A tyrosine sits in a surface loop of immunity protein 22, from a Pseudomonas polymorphic toxin system, just past the only cysteine in the sequence. That loop, a neighboring strand and a scattering of acidic side chains make up the site addressed here by a helical minibinder of 63 residues.

The target, possibly one domain of the full protein: MGSNKIVSIWTANTNWEPSTLRDVMSPEHSDDGDFLGSEFSEAFSLGFIDDDTVEADKIEPTNSLIDAIDGCSYDFDIASDMKNKNTPLTEAPIDTIVAIYDYSFSGTPKTTKIRNNLFTYRGRFEYQ

The starting binder: MNLKEVEEEYKKEYLKYKDSKAPLEILLELKEKFKDNEAGYEKHRLVIGSGYNIKRYFEMLLQ

Every structure here is computed, and every verdict on binding is a prediction rather than a measurement.

In the starting model, the binder's second helix and the loop before it lie against target Ser73, Tyr74 and Tyr101. The second and third helices meet target Asp51 and Asp52, while the next loop and the fourth helix follow the target strand from Glu55 to Asp57. Each mutant is compared with the template, meaning the best design so far. All substitutions are in the binder.

## Lysine 31

Q: What does K31Q, in the second helix, do to the starting design?

A: It is predicted to bind much more weakly. Binder Lys31 rests against target Asp52 and forms a salt bridge with it. Glutamine is polar but neutral, so the missing charge is a likely cause, although the mutant cannot be placed on the target reliably enough to check. The starting design remains the template.

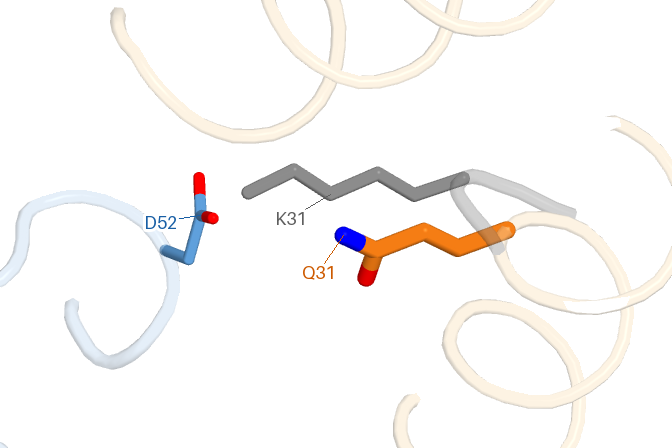
K31Q beside target Asp52, with the old side chain in gray, the new one in orange and the target residue in blue. Throughout, dashed lines are the polar contacts of just the one model drawn; only those that persist from model to model count as bonds in the text.

## Leucine 24

Q: How does the same helix respond to L24D?

A: This substitution is expected to reduce affinity sharply, and is dropped. Binder Leu24 lies against target Tyr101, and its backbone hydrogen-bonds to target Ser73. The mutant has no dependable binding geometry. Plausibly, aspartate gives up a hydrophobic contact while bringing negative charge to an already acidic site.

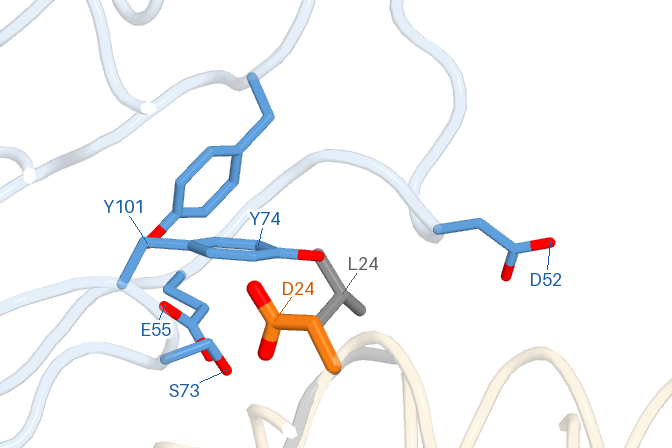
L24D laid onto the template's pose, with target Asp52, Glu55, Ser73, Tyr74 and Tyr101.

## Proline 23

Q: What about P23L, one residue earlier?

A: The complex is predicted to be strongly destabilized, so proline stays. Binder Pro23 sits against target Ser73 at the start of the second helix, a position that suits its rigid ring. Leucine is bulkier and frees the backbone. Either could matter, but the model is too uncertain about the mutant's placement to say.

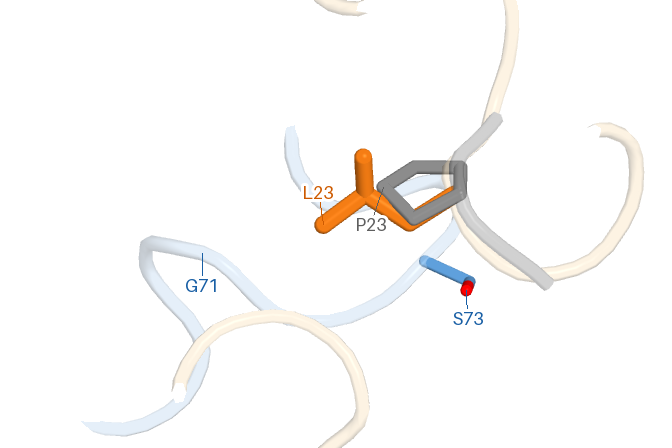
P23L with target Gly71 and Ser73.

## Position 24 again

Q: How does L24A compare with the template?

A: Much weaker binding is predicted, and leucine is kept. Again no trustworthy pose emerges. Alanine adds no charge and favors helices, so the simplest reading of both substitutions is that this position needs enough hydrophobic side chain to reach target Tyr101.

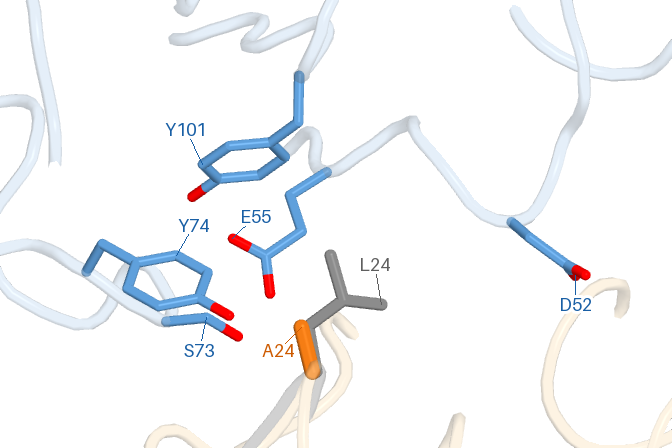
L24A superimposed on the template's pose, among target Asp52, Glu55, Ser73, Tyr74 and Tyr101.

## Alanine 22

Q: What happens with A22Q, in the loop before the second helix?

A: It is expected to enhance affinity greatly. Binder Ala22 touches target Ser73 and Tyr74. Gln22 gives up the serine contact, stays against Tyr74 and adds a hydrogen bond to that residue's backbone. A longer side chain with an amide tip seems well suited to the exposed backbone of a loop. This mutant becomes the template.

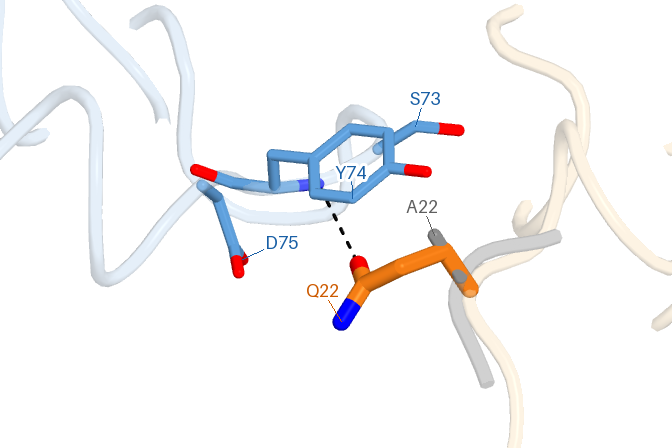
A22Q next to target Ser73, Tyr74 and Asp75.

## Arginine 56

Q: What is the effect of R56L, in the fourth helix?

A: The mutant is predicted to bind far more weakly and is set aside. Binder Arg56 forms a salt bridge with target Asp57, which Leu56 only grazes. A hydrocarbon side chain offers a carboxylate neither charge nor hydrogen bonds, which probably accounts for the loss.

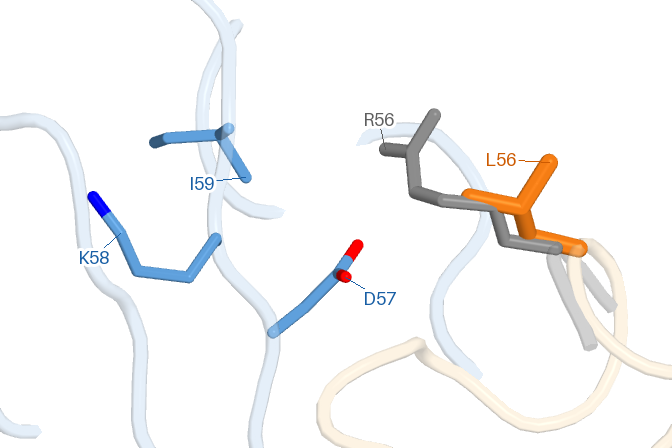
R56L with target Asp57, Lys58 and Ile59.

## Positions 25 and 31

Q: How does E25D + K31P fare, with both substitutions in the second helix?

A: The pair is predicted to destabilize the complex severely, and neither is kept. Binder Asp25 retains the hydrogen bond and packing that Glu25 has with target Tyr74, but Pro31 loses the salt bridge to target Asp52 and makes no lasting contact.

The binder also shifts. Its Leu24 and Leu27 gain contacts with target Tyr74 and Asp52, respectively, while its His44, Arg45 and Ile48 lose their hold on target Asp51 and Asp52. Proline is the likelier culprit, since it removes a charge and tends to disrupt helices, but the pair does not separate the two effects.

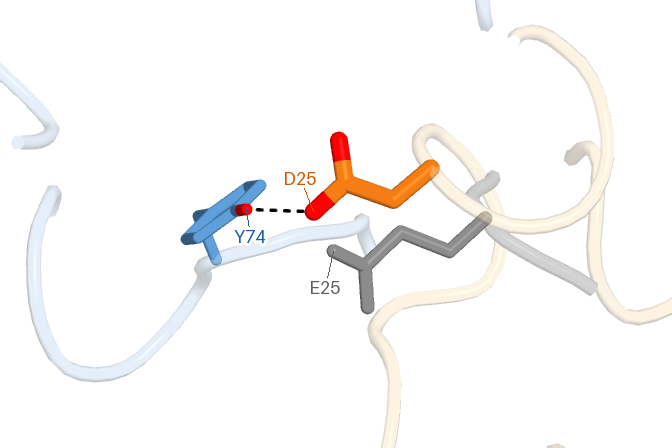
The E25D substitution beside target Tyr74.

## Position 56 again

Q: What does R56Y do?

A: It is expected to reduce affinity, so arginine stays. Binder Tyr56 has no persistent target contact, and the salt bridge to target Asp57 is gone. A backbone hydrogen bond between binder Asn53 and target Ala56 also disappears. Leucine and tyrosine both lack a positive charge, which suggests that charge is what this position supplies.

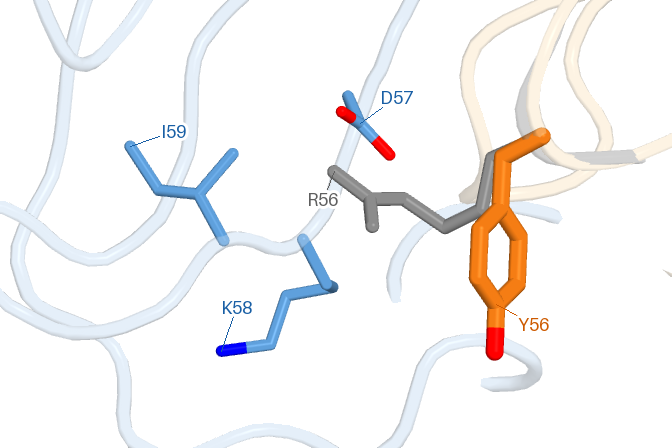
R56Y near target Asp57, Lys58 and Ile59.

## Positions 48 and 51

Q: What comes of I48N + G51N, in the third helix and the loop after it?

A: A large drop in affinity is predicted, and the template stands. Binder Ile48 leans on target Asp51, and binder Gly51 shares a backbone hydrogen bond with target Lys58. The mutant's position on the target is unresolved. Lost packing at 48 or a more constrained loop at 51 could each be responsible.

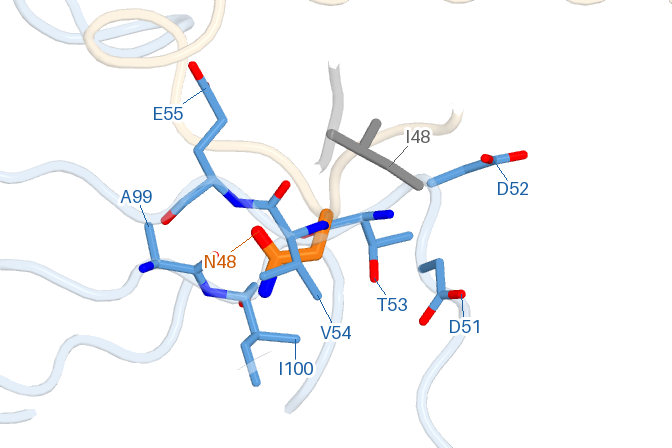
I48N laid onto the template's pose, with target Asp51 through Glu55, Ala99 and Ile100.

## Positions 22 and 28

Q: How does the template take Q22M + L28F?

A: This mutant is predicted to bind much more weakly and is not carried forward. In the template, binder Gln22 hydrogen-bonds to the backbone of target Tyr74, and binder Leu28 rests against target Asp52. Methionine lacks the amide for that bond, and phenylalanine may crowd the aspartate. With no reliable pose, and two substitutions at once, both explanations remain guesses.

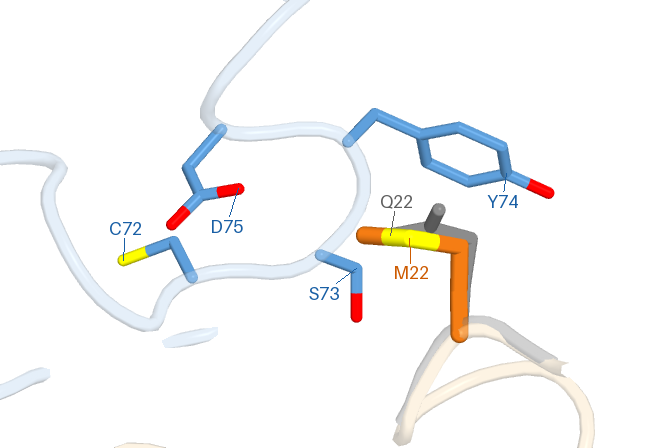
Q22M superimposed on the template's pose, with target Cys72, Ser73, Tyr74 and Asp75.

## Glutamate 42

Q: Does E42I, in the third helix, make a difference?

A: Yes, it is predicted to stabilize the complex, and it joins A22Q in the template. The contacts do not explain why. Neither residue at binder position 42 steadily touches the target, and the backbone hydrogen bond between binder Asn53 and target Ala56 is lost. Removing a negative charge might help against an acidic partner, but that is speculation.

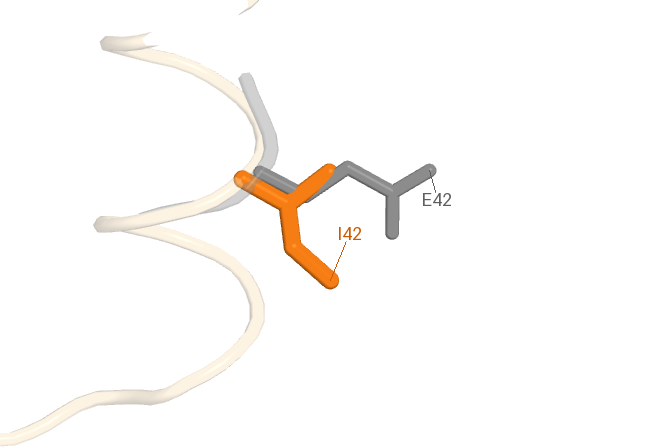
E42I, with no target residue close enough to be drawn.

## Positions 52 and 53

Q: What happens with Y52M + N53F, in the loop before the fourth helix?

A: The mutant is predicted to bind more tightly and becomes the template. Binder Met52 keeps the backbone hydrogen bond to target Ala56 but drops the contact that Tyr52 has by now made with target Pro18. Binder Gly51 also loses its backbone bond to target Lys58.

Binder Asn53 touches target Asp57 and Cys72 and hydrogen-bonds to Asp57 through both side chain and backbone. Phe53 keeps the backbone bond, adds one to target Ala56, and settles among target Glu55, Ala56, Asp57, Ile69, Gly71, Cys72 and Ile97. The ring appears to fill a partly hydrophobic pocket between strand and loop, although the gain belongs to the pair.

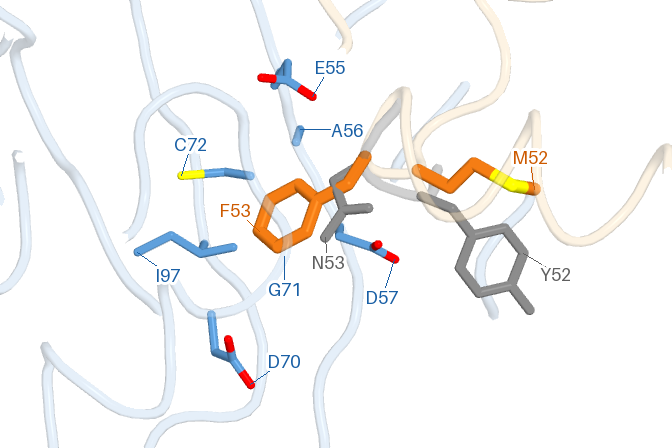
Y52M + N53F with target Glu55, Ala56, Asp57, Asp70, Gly71, Cys72 and Ile97.

## Positions 24 and 53

Q: What is the result of L24F + F53M?

A: Together they are expected to reduce affinity greatly, so both are discarded. Binder Phe24 keeps leucine's interactions with target Ser73 and Tyr101 and also reaches target Asp52 and Thr53, which could reflect crowding as easily as a good fit. Binder Met53 keeps its backbone bonds and lies against target Asp57, Asp70, Gly71 and Cys72, but no longer packs against Glu55, Ala56, Ile69 or Ile97. Losing the isoleucines fits the pocket idea, though Phe24 may share the blame.

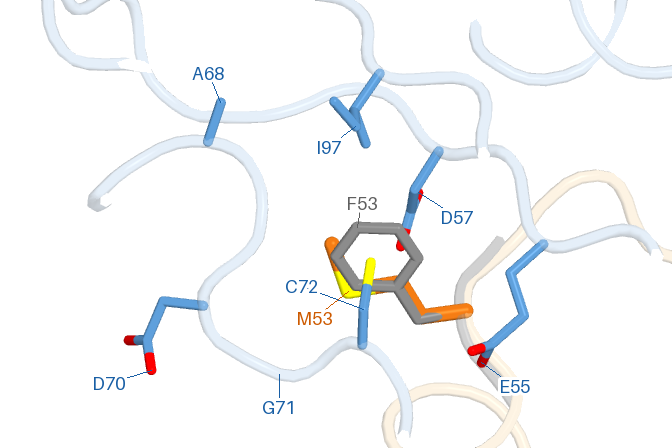
The F53M substitution among target Glu55, Asp57, Ala68, Asp70, Gly71, Cys72 and Ile97.

## Glutamate 25

Q: What does E25L do on its own?

A: Predicted affinity is essentially unchanged, and the template keeps glutamate. Binder Glu25 touches and hydrogen-bonds to target Tyr74, whereas Leu25 has no sustained contact. That bond therefore seems dispensable, which also points toward proline as the problem in E25D + K31P.

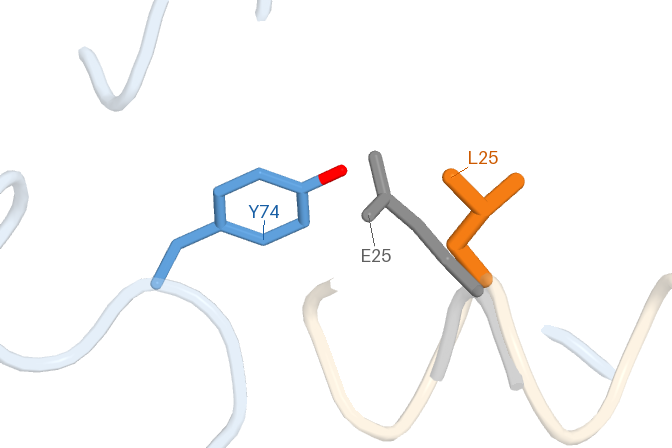
E25L beside target Tyr74.

## Methionine 52

Q: How does M52R affect the binder?

A: It is predicted to destabilize the complex, and methionine stays. Both residues make the same backbone hydrogen bond to target Ala56, and binder Arg56 even gains a bond to the backbone of target Asp70. These contacts leave the loss unexplained. Arg52 finds no salt bridge, so an acidic target does not appear to reward positive charge just anywhere.

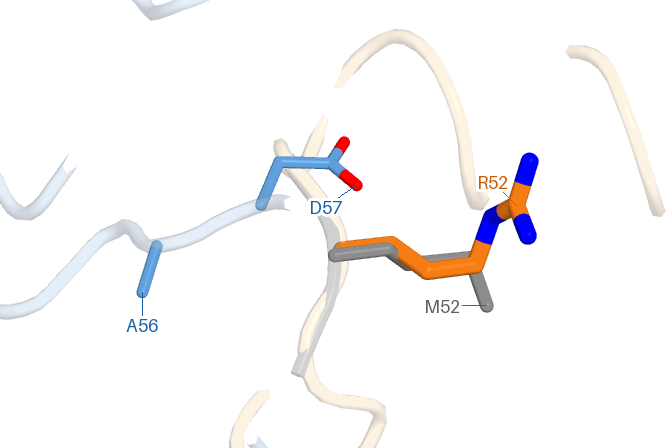
M52R with target Ala56 and Asp57.

## Glycine 49

Q: What follows from G49S, in the third helix?

A: The mutant is predicted to bind about as tightly as the template, and is not adopted. Binder Gly49 only brushes target Arg22, and Ser49 just as lightly brushes target Arg22 and Ser26. There seems to be room for a small side chain here, with little for it to do.

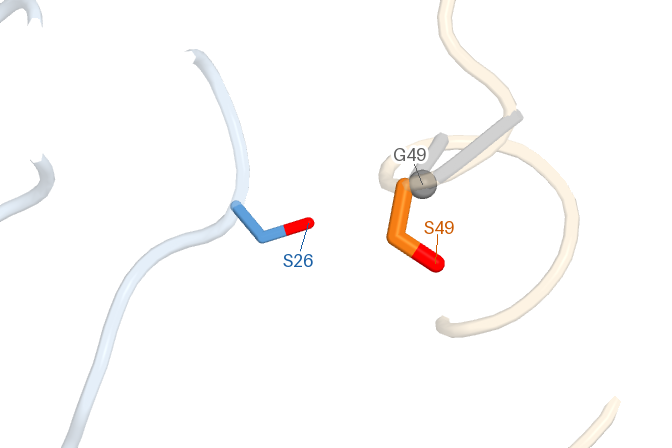
G49S near target Ser26.

## The design and its target

The best design overall is A22Q + E42I + Y52M + N53F. It has a confidently modelled interface and is predicted to bind far more tightly than the starting binder.

Its sequence: MNLKEVEEEYKKEYLKYKDSKQPLEILLELKEKFKDNEAGYIKHRLVIGSGMFIKRYFEMLLQ

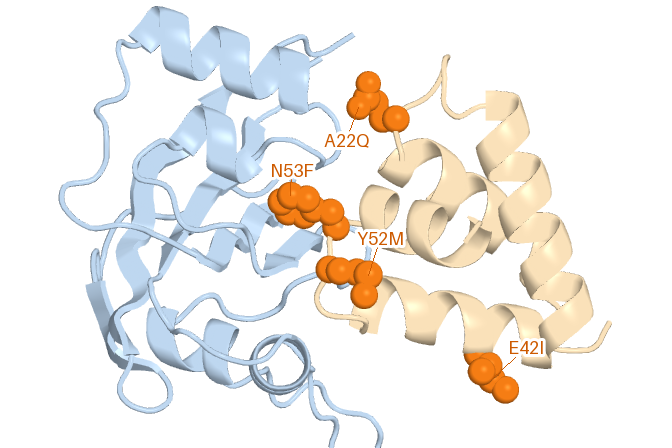
The final complex, with the target in pale blue, the binder in pale orange and the side chains that differ from the start as orange spheres.

At the target's Ser73 and Tyr74 loop, the predictions favor a binder with glutamine at 22 to hydrogen-bond to the backbone, proline at 23, and leucine at 24 to reach target Tyr101. They also favor positive charges placed directly against aspartates: binder Lys31 at target Asp52, and binder Arg56 at target Asp57. Binder His44 and Arg45 add polar contacts to target Asp52 and Asp51, though neither is tested by substitution.

Along the target strand, the favored arrangement is backbone hydrogen bonding from binder residues 52 to 54, with methionine at 52 and an aromatic ring at 53 reaching target Ile69, Cys72 and Ile97. Isoleucine is preferred to glutamate at binder position 42 for unclear reasons, while 25 tolerates leucine and 49 tolerates serine.

The predictions argue against removing the charge at binder positions 31 or 56, putting a small or acidic residue at 24, replacing Pro23 with leucine, or placing arginine at 52. Binder Leu28, Ile48 and Gly51 are changed only in pairs predicted to bind much more weakly, so keeping them is the cautious choice.